Biochemist: The target is an archaeal acylphosphatase: MVSKKIIVSGRVQGVFYRRFVYNYAIKLGLKGYVKNLVNGDVEIVVQGETSKINELIKECRKGPNGAYVENIELSEFEEKVFASFEIRY

The starting binder is a nanobody: DVQLQASGGGSVQAGGSLRLSCVASQNTSSFNGMGWYRQVPGSQRERVALIIGDRTFYAGSVEGRFTISRDNAKNSIYLQMNNLKPEDSAVYYCRAALGRLYWGQGTQVTVSS

Folding the sequences together gives this model.
């Protein structure tokens, strides 16, 4: 059980990226959130099994049609228990 | 590590043009993406333009006025800024992606009315 913060840079807003992340996170049993940042990046906070988080990261590099991922940055996230995975606006 | 040097800022009257340059310490074709960002005091940096492969993307506020381009022979990207407005005044930064994000030094653009 780990928590990670994932910052995705590129053409990733306005292309249904958050919905794409949400769908995979639900499928993988992960908790946390995804939101657009003011600077154009997408922030993902994810909590769950390391192997499932790694699967999500692989899908995030692909992104949905219309997205062009330039970089993914991983960092540790402050421990907070999440009950669900949500899209934040 | 990658080093980026931005230049070409300055003062110009509204309606004028400026061209920013960003020179990389390695061939720009190796980057996953490059772009221009700007920041006014008290705000976060906002994306202005992005180039990934052959594709370009622009903030709505600059669409049709700004053009990003790349010259791999000179390890450079450029931002041609036409029909400048006072709200375009900011410090402009270039950024490159290669495994992580690299930022250049800022260059000040000031547009007077």
């Amino acid at each position: 059980m780990v928590s990670k913060k994932i910052i995705v840079s590129g053409r990733v807003q306005g292309v249904f990226y958050r919905r794409f992340v949400y769908n995979y996170a639900i499928k993988l049993g992960l908790k946390g959130y995804v939101k657009n940042l003011v600077n154009g990046d997408v922030e993902i906070v994810v909590q769950g099994e390391t192997s499932k988080i790694n699967e999500l990261i692989k899908e995030c590099r692909k992104g949905p049609n219309g997205a062009y991922v330039e970089n993914i940055e991983l960092s540790e996230f402050e421990e907070k228990v999440f009950a669900s995975f949500e899209i934040r606006y | 590590d990658v080093q980026l040097q931005a230049s070409g800022g300055g003062s110009v009257q509204a309606g004028g043009s400026l061209r920013l340059s960003c020179v990389a310490s390695q061939n720009t074709s190796s980057f996953n993406g490059m772009g221009w960002y700007r920041q006014v005091p008290g705000s976060q940096r906002e994306r202005v333009a992005l180039i990934i492969g052959d594709r370009t993307f622009y903030a709505g506020s600059v669409e049709g006025r700004f053009t990003i381009s790349r010259d791999n022979a000179k390890n450079s990207i450029y931002l041609q800024m036409n029909n400048l407005k006072p709200e375009d005044s900011a410090v402009y930064y270039c950024r490159a992606a290669l495994g992580r994000l690299y930022w250049g030094q800022g260059t000040q653009v000031t547009v007077s009315s």

With each chain numbered sequentially, how does it sit?

Structural biologist: It covers a strand and neighbouring loops. The nanobody's CDR2 lies against target Gly10, Arg11 and Tyr68, while CDR1 and CDR3 meet target Glu70 and Asn71. Its framework Arg47 hydrogen-bonds to the target's Gly10 backbone. All structures and binding effects here are model predictions, and experiments could disagree.

Biochemist: Take F31M+R100Q. The binder's Phe31, in CDR1, has no steady contact, and its Arg100, in CDR3, grazes target Asn71.

Structural biologist: The prediction is essentially unchanged, so the parent sequence stays. Met31 finds no steady partner and Gln100 still grazes Asn71, suggesting both positions are peripheral.

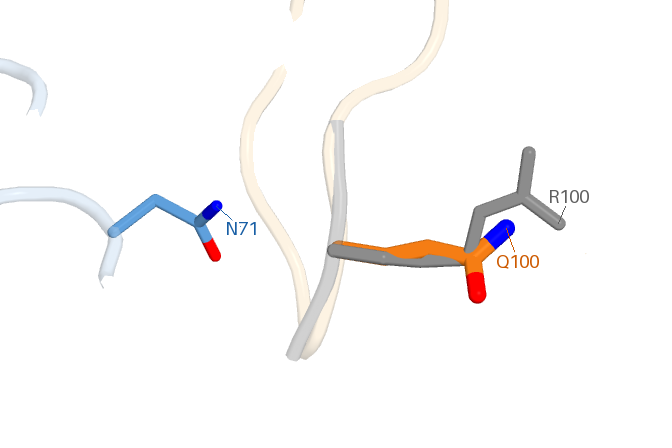
R100Q beside target Asn71, with the old side chain gray, the new one orange and target residues blue. Here and below, any dashes link polar atoms that lie close in one sampled model; the discussion ignores those that don't recur across predictions.

Biochemist: What about G33S+R55K? Gly33 in CDR1 brushes target Glu70, and Arg55 in CDR2 packs and hydrogen-bonds with target Tyr68.

Structural biologist: A large predicted loss, with no reliable binding pose. Lysine keeps the charge, whereas serine adds a side chain where there may be little room, but their effects aren't separated.

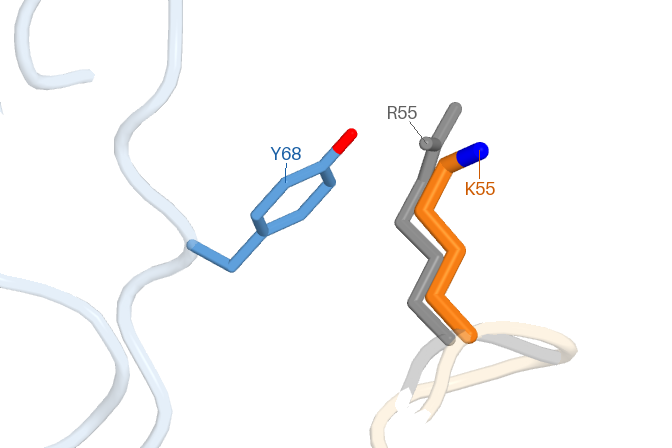
R55K beside target Tyr68.

Biochemist: L50Y+F57Q changes two CDR2 residues: Leu50 rests on target Gly10, and Phe57 on target Arg11 and Tyr68.

Structural biologist: The predicted loss is large, and the mutant can't be placed confidently. Tyrosine may crowd the target loop, while glutamine gives up an aromatic surface.

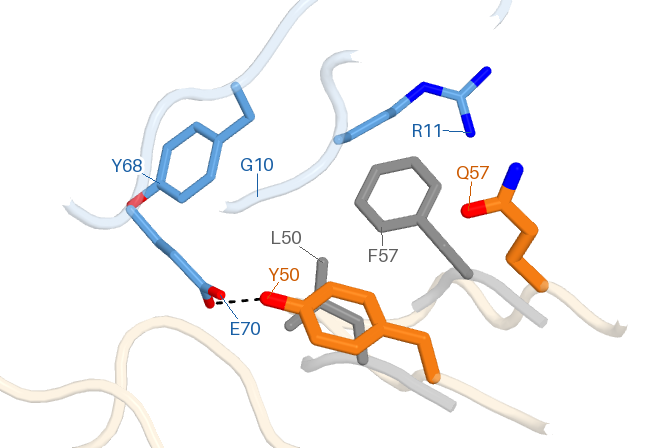
L50Y+F57Q with target Gly10, Arg11, Tyr68 and Glu70.

Biochemist: And R55V+A97Y? Besides Arg55 on target Tyr68, that changes CDR3's Ala97, which lies against target Glu70.

Structural biologist: That brings a steep predicted loss and no dependable pose. Valine has less reach than arginine, and tyrosine may not fit in alanine's space.

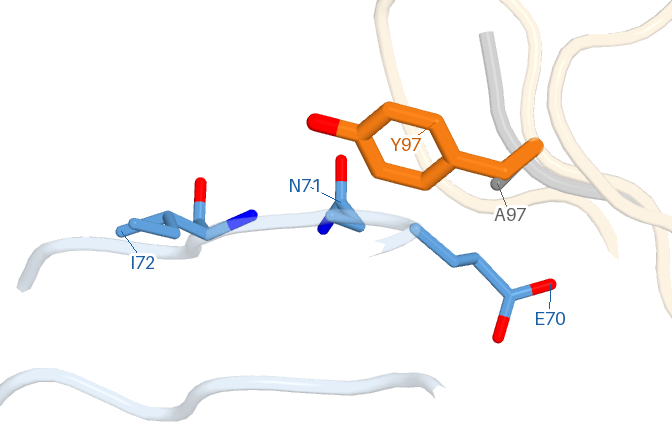
A97Y laid onto the parent's pose, with target Glu70, Asn71 and Ile72.

Biochemist: F57V+L101M replaces the ring on target Arg11 and Tyr68, and the CDR3 leucine on target Asn71.

Structural biologist: The predictions are about level, and the parent sequence remains. Val57 only skims Arg11, while Met101 keeps Asn71 and hydrogen-bonds through its backbone to target Glu73. The binder's Asn32 gains a hydrogen bond to Asn71, but its Arg55 loses the one to Tyr68. These and other shifts may cancel out.

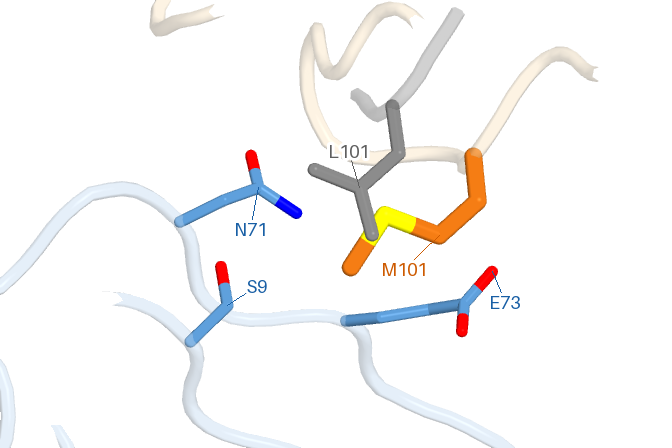
L101M with target Ser9, Asn71 and Glu73.

Biochemist: How does R55N+R95H fare? Arg55 contacts target Tyr68, and CDR3's Arg95 forms a salt bridge with target Glu70.

Structural biologist: It shows a large predicted loss, with its placement uncertain. Histidine is shorter and mostly neutral, so it probably can't maintain the salt bridge, though Asn55 could contribute too.

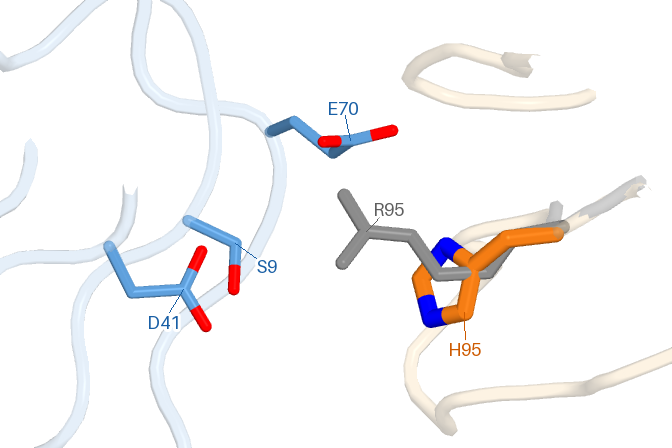
R95H laid onto the parent's pose, with target Ser9, Asp41 and Glu70.

Biochemist: In G99K+R100W, both original CDR3 residues just brush target Asn71.

Structural biologist: A predicted loss, more moderate, though still without a trustworthy pose. Such faint contacts don't explain it. Perhaps the loop needs glycine's flexibility or can't accommodate tryptophan.

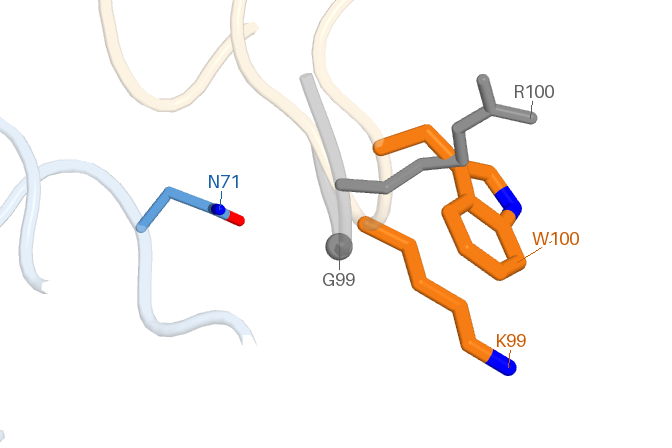
G99K+R100W beside target Asn71.

Biochemist: What happens with G33E+R55F, at the glycine near target Glu70 and the arginine on target Tyr68?

Structural biologist: No convincing pose emerges, and the predicted loss is large. Glu33 would put bulk and a like charge near Glu70, while Phe55 removes a positive charge.

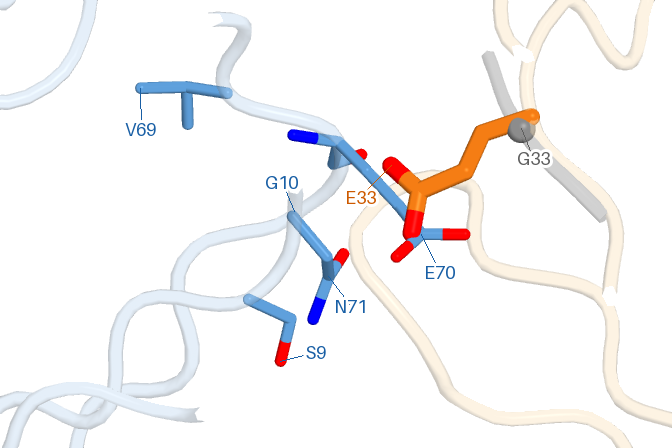
G33E laid onto the parent's pose, with target Ser9, Gly10, Val69, Glu70 and Asn71.

Biochemist: R55D+A97H alters the binder's contacts with target Tyr68 and Glu70, respectively.

Structural biologist: This mutant suffers a large predicted loss and has no settled pose. Aspartate reverses the charge near an acidic surface, and histidine may crowd the strand.

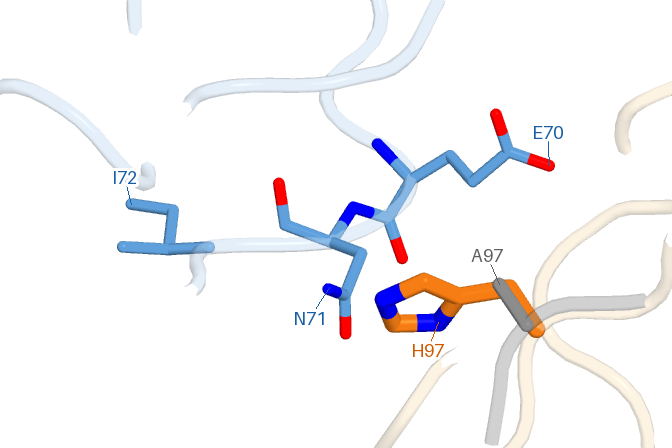
A97H laid onto the parent's pose, with target Glu70, Asn71 and Ile72.

Biochemist: And R55I+A97E, at those same contacts?

Structural biologist: Again the predicted loss is large and the pose unreliable. Glu97 could repel target Glu70. Position 97 may need to stay small, but each replacement comes with an Arg55 mutation, so that remains an inference.

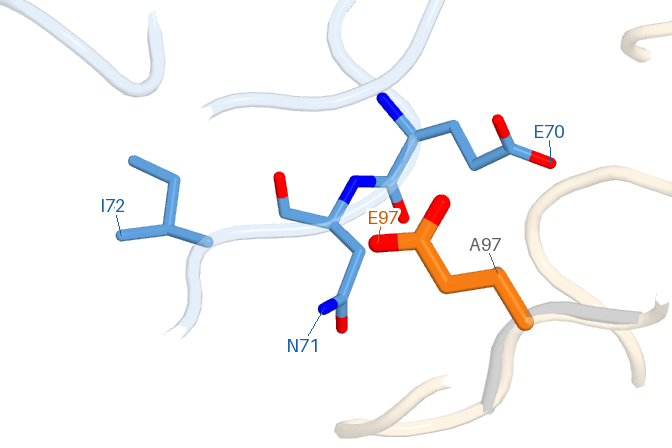
A97E laid onto the parent's pose, with target Glu70, Asn71 and Ile72.

Biochemist: Consider F57R+R100K. Phe57 lies on target Arg11 and Tyr68, and Arg100 skims target Asn71.

Structural biologist: The pair gives a large predicted loss, with no credible pose. Since lysine is a conservative change at a peripheral site, I suspect repulsion between the new Arg57 and target Arg11.

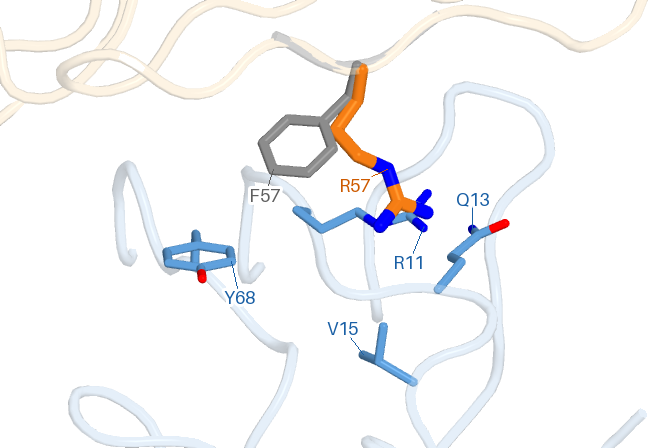
F57R laid onto the parent's pose, with target Arg11, Gln13, Val15 and Tyr68.

Biochemist: R95K+L101F changes the salt bridge to target Glu70 and the leucine against target Asn71.

Structural biologist: A heavy predicted loss, and the docking is uncertain. Lysine keeps the charge but may lack the reach and hydrogen-bonding geometry of arginine. This pair alone can't tell us about Phe101.

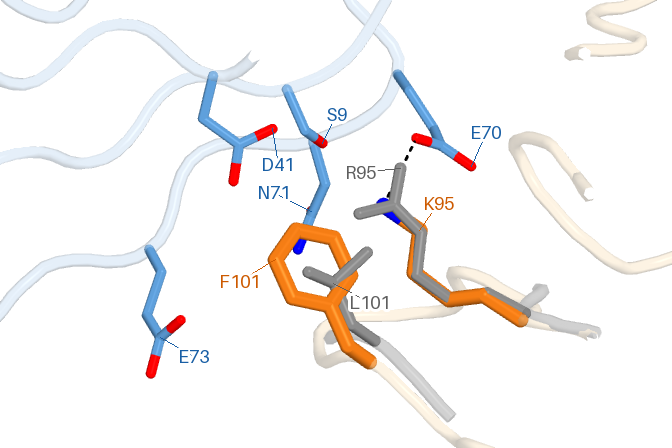
R95K+L101F with target Ser9, Asp41, Glu70, Asn71 and Glu73.

Biochemist: What of L50S+I52P? Leu50 sits on target Gly10, and Ile52, also in CDR2, on target Tyr68.

Structural biologist: Here the predicted loss is large, leaving no well-defined pose. Serine sheds hydrophobic surface, and proline may distort the CDR2 backbone.

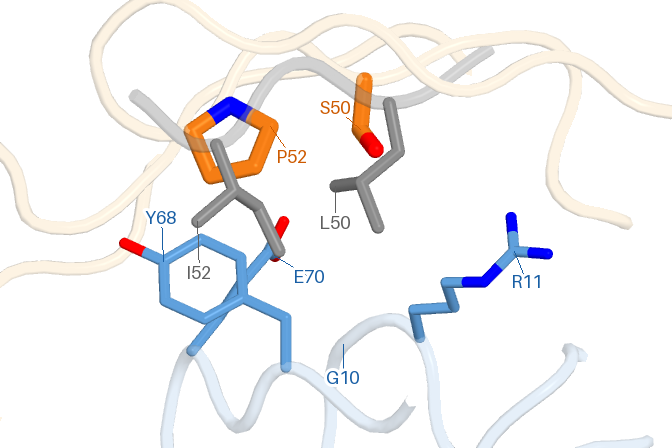
L50S+I52P with target Gly10, Arg11, Tyr68 and Glu70.

Biochemist: F57W+L98H replaces the ring against target Arg11 and Tyr68, plus a CDR3 leucine with no steady contact.

Structural biologist: A predicted gain, and this becomes the parent sequence. Trp57 keeps both partners, His98 has none, and the binder's Arg95 adds a salt bridge to target Asp41. The broader ring may seat the binder better, though neither mutation is isolated.

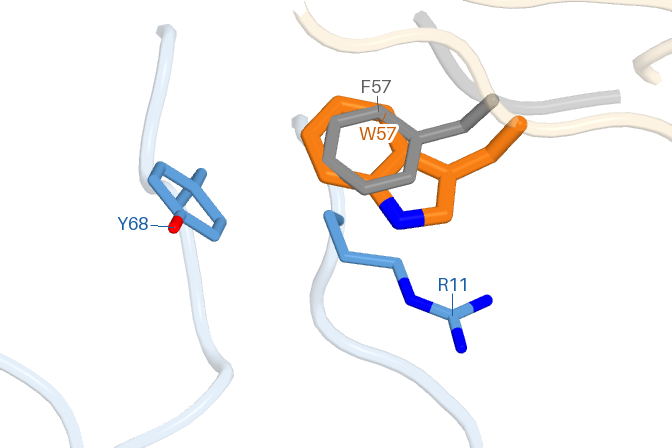
F57W with target Arg11 and Tyr68.

Biochemist: On that parent, what does R100K+L101F do? Arg100 grazes target Asn71, and Leu101 packs against it.

Structural biologist: It yields a predicted gain, and both mutations carry forward. Phe101 spreads across target Ile7, Ser9, Asn71 and Glu73, with a backbone hydrogen bond to Glu73, while Lys100 only brushes the last two. The binder's Asn32 and Met34 gain hydrogen bonds to the same strand, although its Arg55 loses the bond to target Tyr68.

The ring probably suits this surface because it spans neighbouring strands. Both mutations appear in earlier losses, which points toward their partners there, F57R and R95K, although the parent differs.

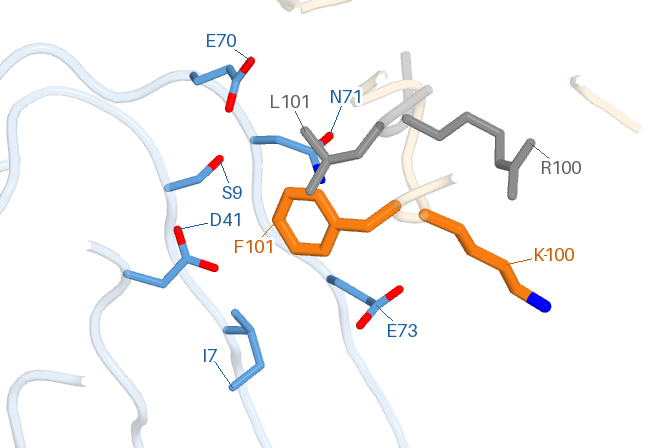
R100K+L101F with target Ile7, Ser9, Asp41, Glu70, Asn71 and Glu73.

Biochemist: R95L+F101L changes the arginine bridging target Asp41 and Glu70, and the ring across those strands.

Structural biologist: The result is a large predicted loss without a reliable pose. Leu101 is compatible with binding in earlier predictions, so losing the charge at 95 is the likelier cause.

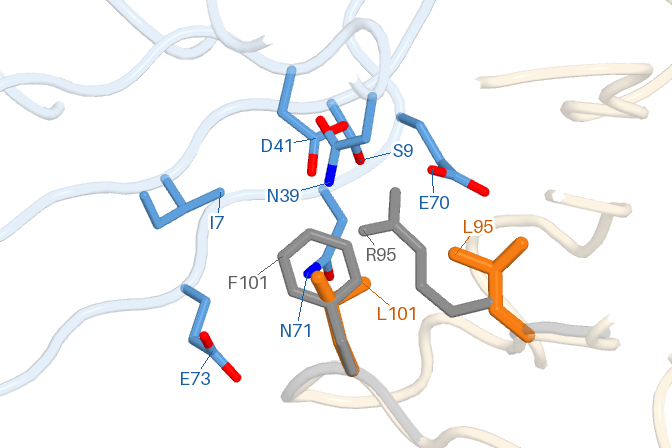
R95L+F101L laid onto the parent's pose, with target Ile7, Ser9, Asn39, Asp41, Glu70, Asn71 and Glu73.

Biochemist: And I52R+R95Q? Ile52 now touches target Tyr68 and Glu70, while Arg95 holds its salt bridges.

Structural biologist: The mutant can't be docked with confidence, and the predicted loss is large. Glutamine can't form salt bridges, and Arg52 puts a charge into a packing site.

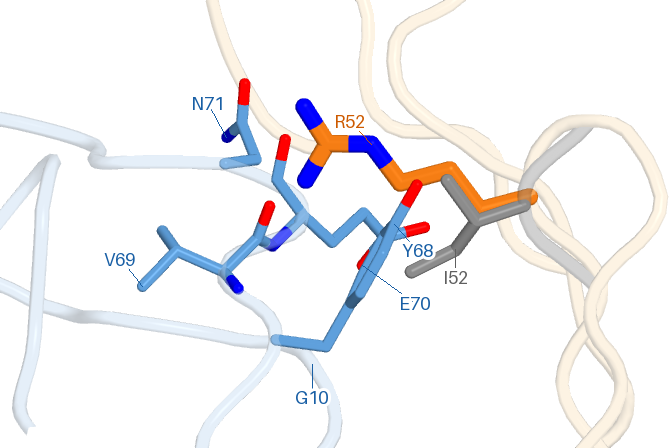
I52R laid onto the parent's pose, with target Gly10, Tyr68, Val69, Glu70 and Asn71.

Biochemist: Take I52W+R55K. Ile52 lies on target Tyr68 and Glu70, and Arg55 on Tyr68.

Structural biologist: This is a predicted gain, giving a new parent sequence. Trp52 packs against target Gly10, Arg11, Tyr68 and Glu70 and hydrogen-bonds to the target's Val69 backbone. Lys55 stays on Tyr68, but the binder's Trp57 loses its packing on Arg11 and Tyr68.

Trp52 seems to take over that role, offering both a broad ring and a hydrogen-bond donor, though its effect isn't isolated. Lysine's fit here also casts suspicion on G33S in the earlier pairing.

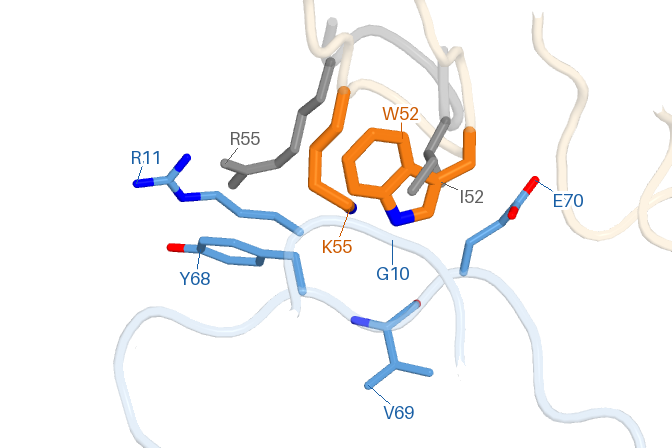
I52W+R55K with target Gly10, Arg11, Tyr68, Val69 and Glu70.

Biochemist: Which design comes out best overall?

Structural biologist: That one, I52W+R55K+F57W+L98H+R100K+L101F, with a large predicted gain over the start and a confidently modelled interface. Its sequence is: DVQLQASGGGSVQAGGSLRLSCVASQNTSSFNGMGWYRQVPGSQRERVALIWGDKTWYAGSVEGRFTISRDNAKNSIYLQMNNLKPEDSAVYYCRAAHGKFYWGQGTQVTVSS

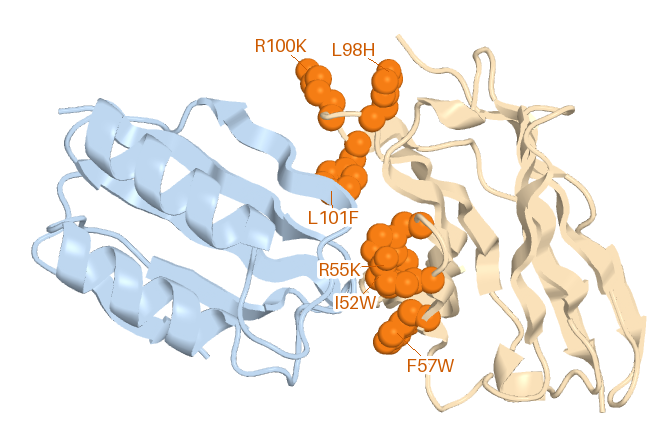
The final complex, with the target pale blue, the binder pale orange and side chains that differ from the start as orange spheres.

Biochemist: So what does this target want from a binder?

Structural biologist: The predictions favor two aromatic anchors: Trp52 among the target loops bearing Gly10 and Tyr68, and Phe101 across the strands bearing Ile7 and Asn71. They also favor Arg95, which ends up paired with target Asp41. Every mutant replacing it shows a large predicted loss, though always alongside another mutation.

The binder's Asn32 and the backbones of its Met34, Gly99 and Phe101 hydrogen-bond along the target's Glu70 to Glu73 stretch. Its framework Tyr37, Gln44 and Arg47 rest on target Val38 to Gly40.

Less certainly, the predictions favor keeping the binder's Gly33, Ala97 and Gly99 small, leucine at 50, a long positive side chain at 55 and a hydrophobic one at 57. They argue against proline at 52, bulk or acidic groups at 33 and 97 beside target Glu70, and a positive charge at 57 facing target Arg11.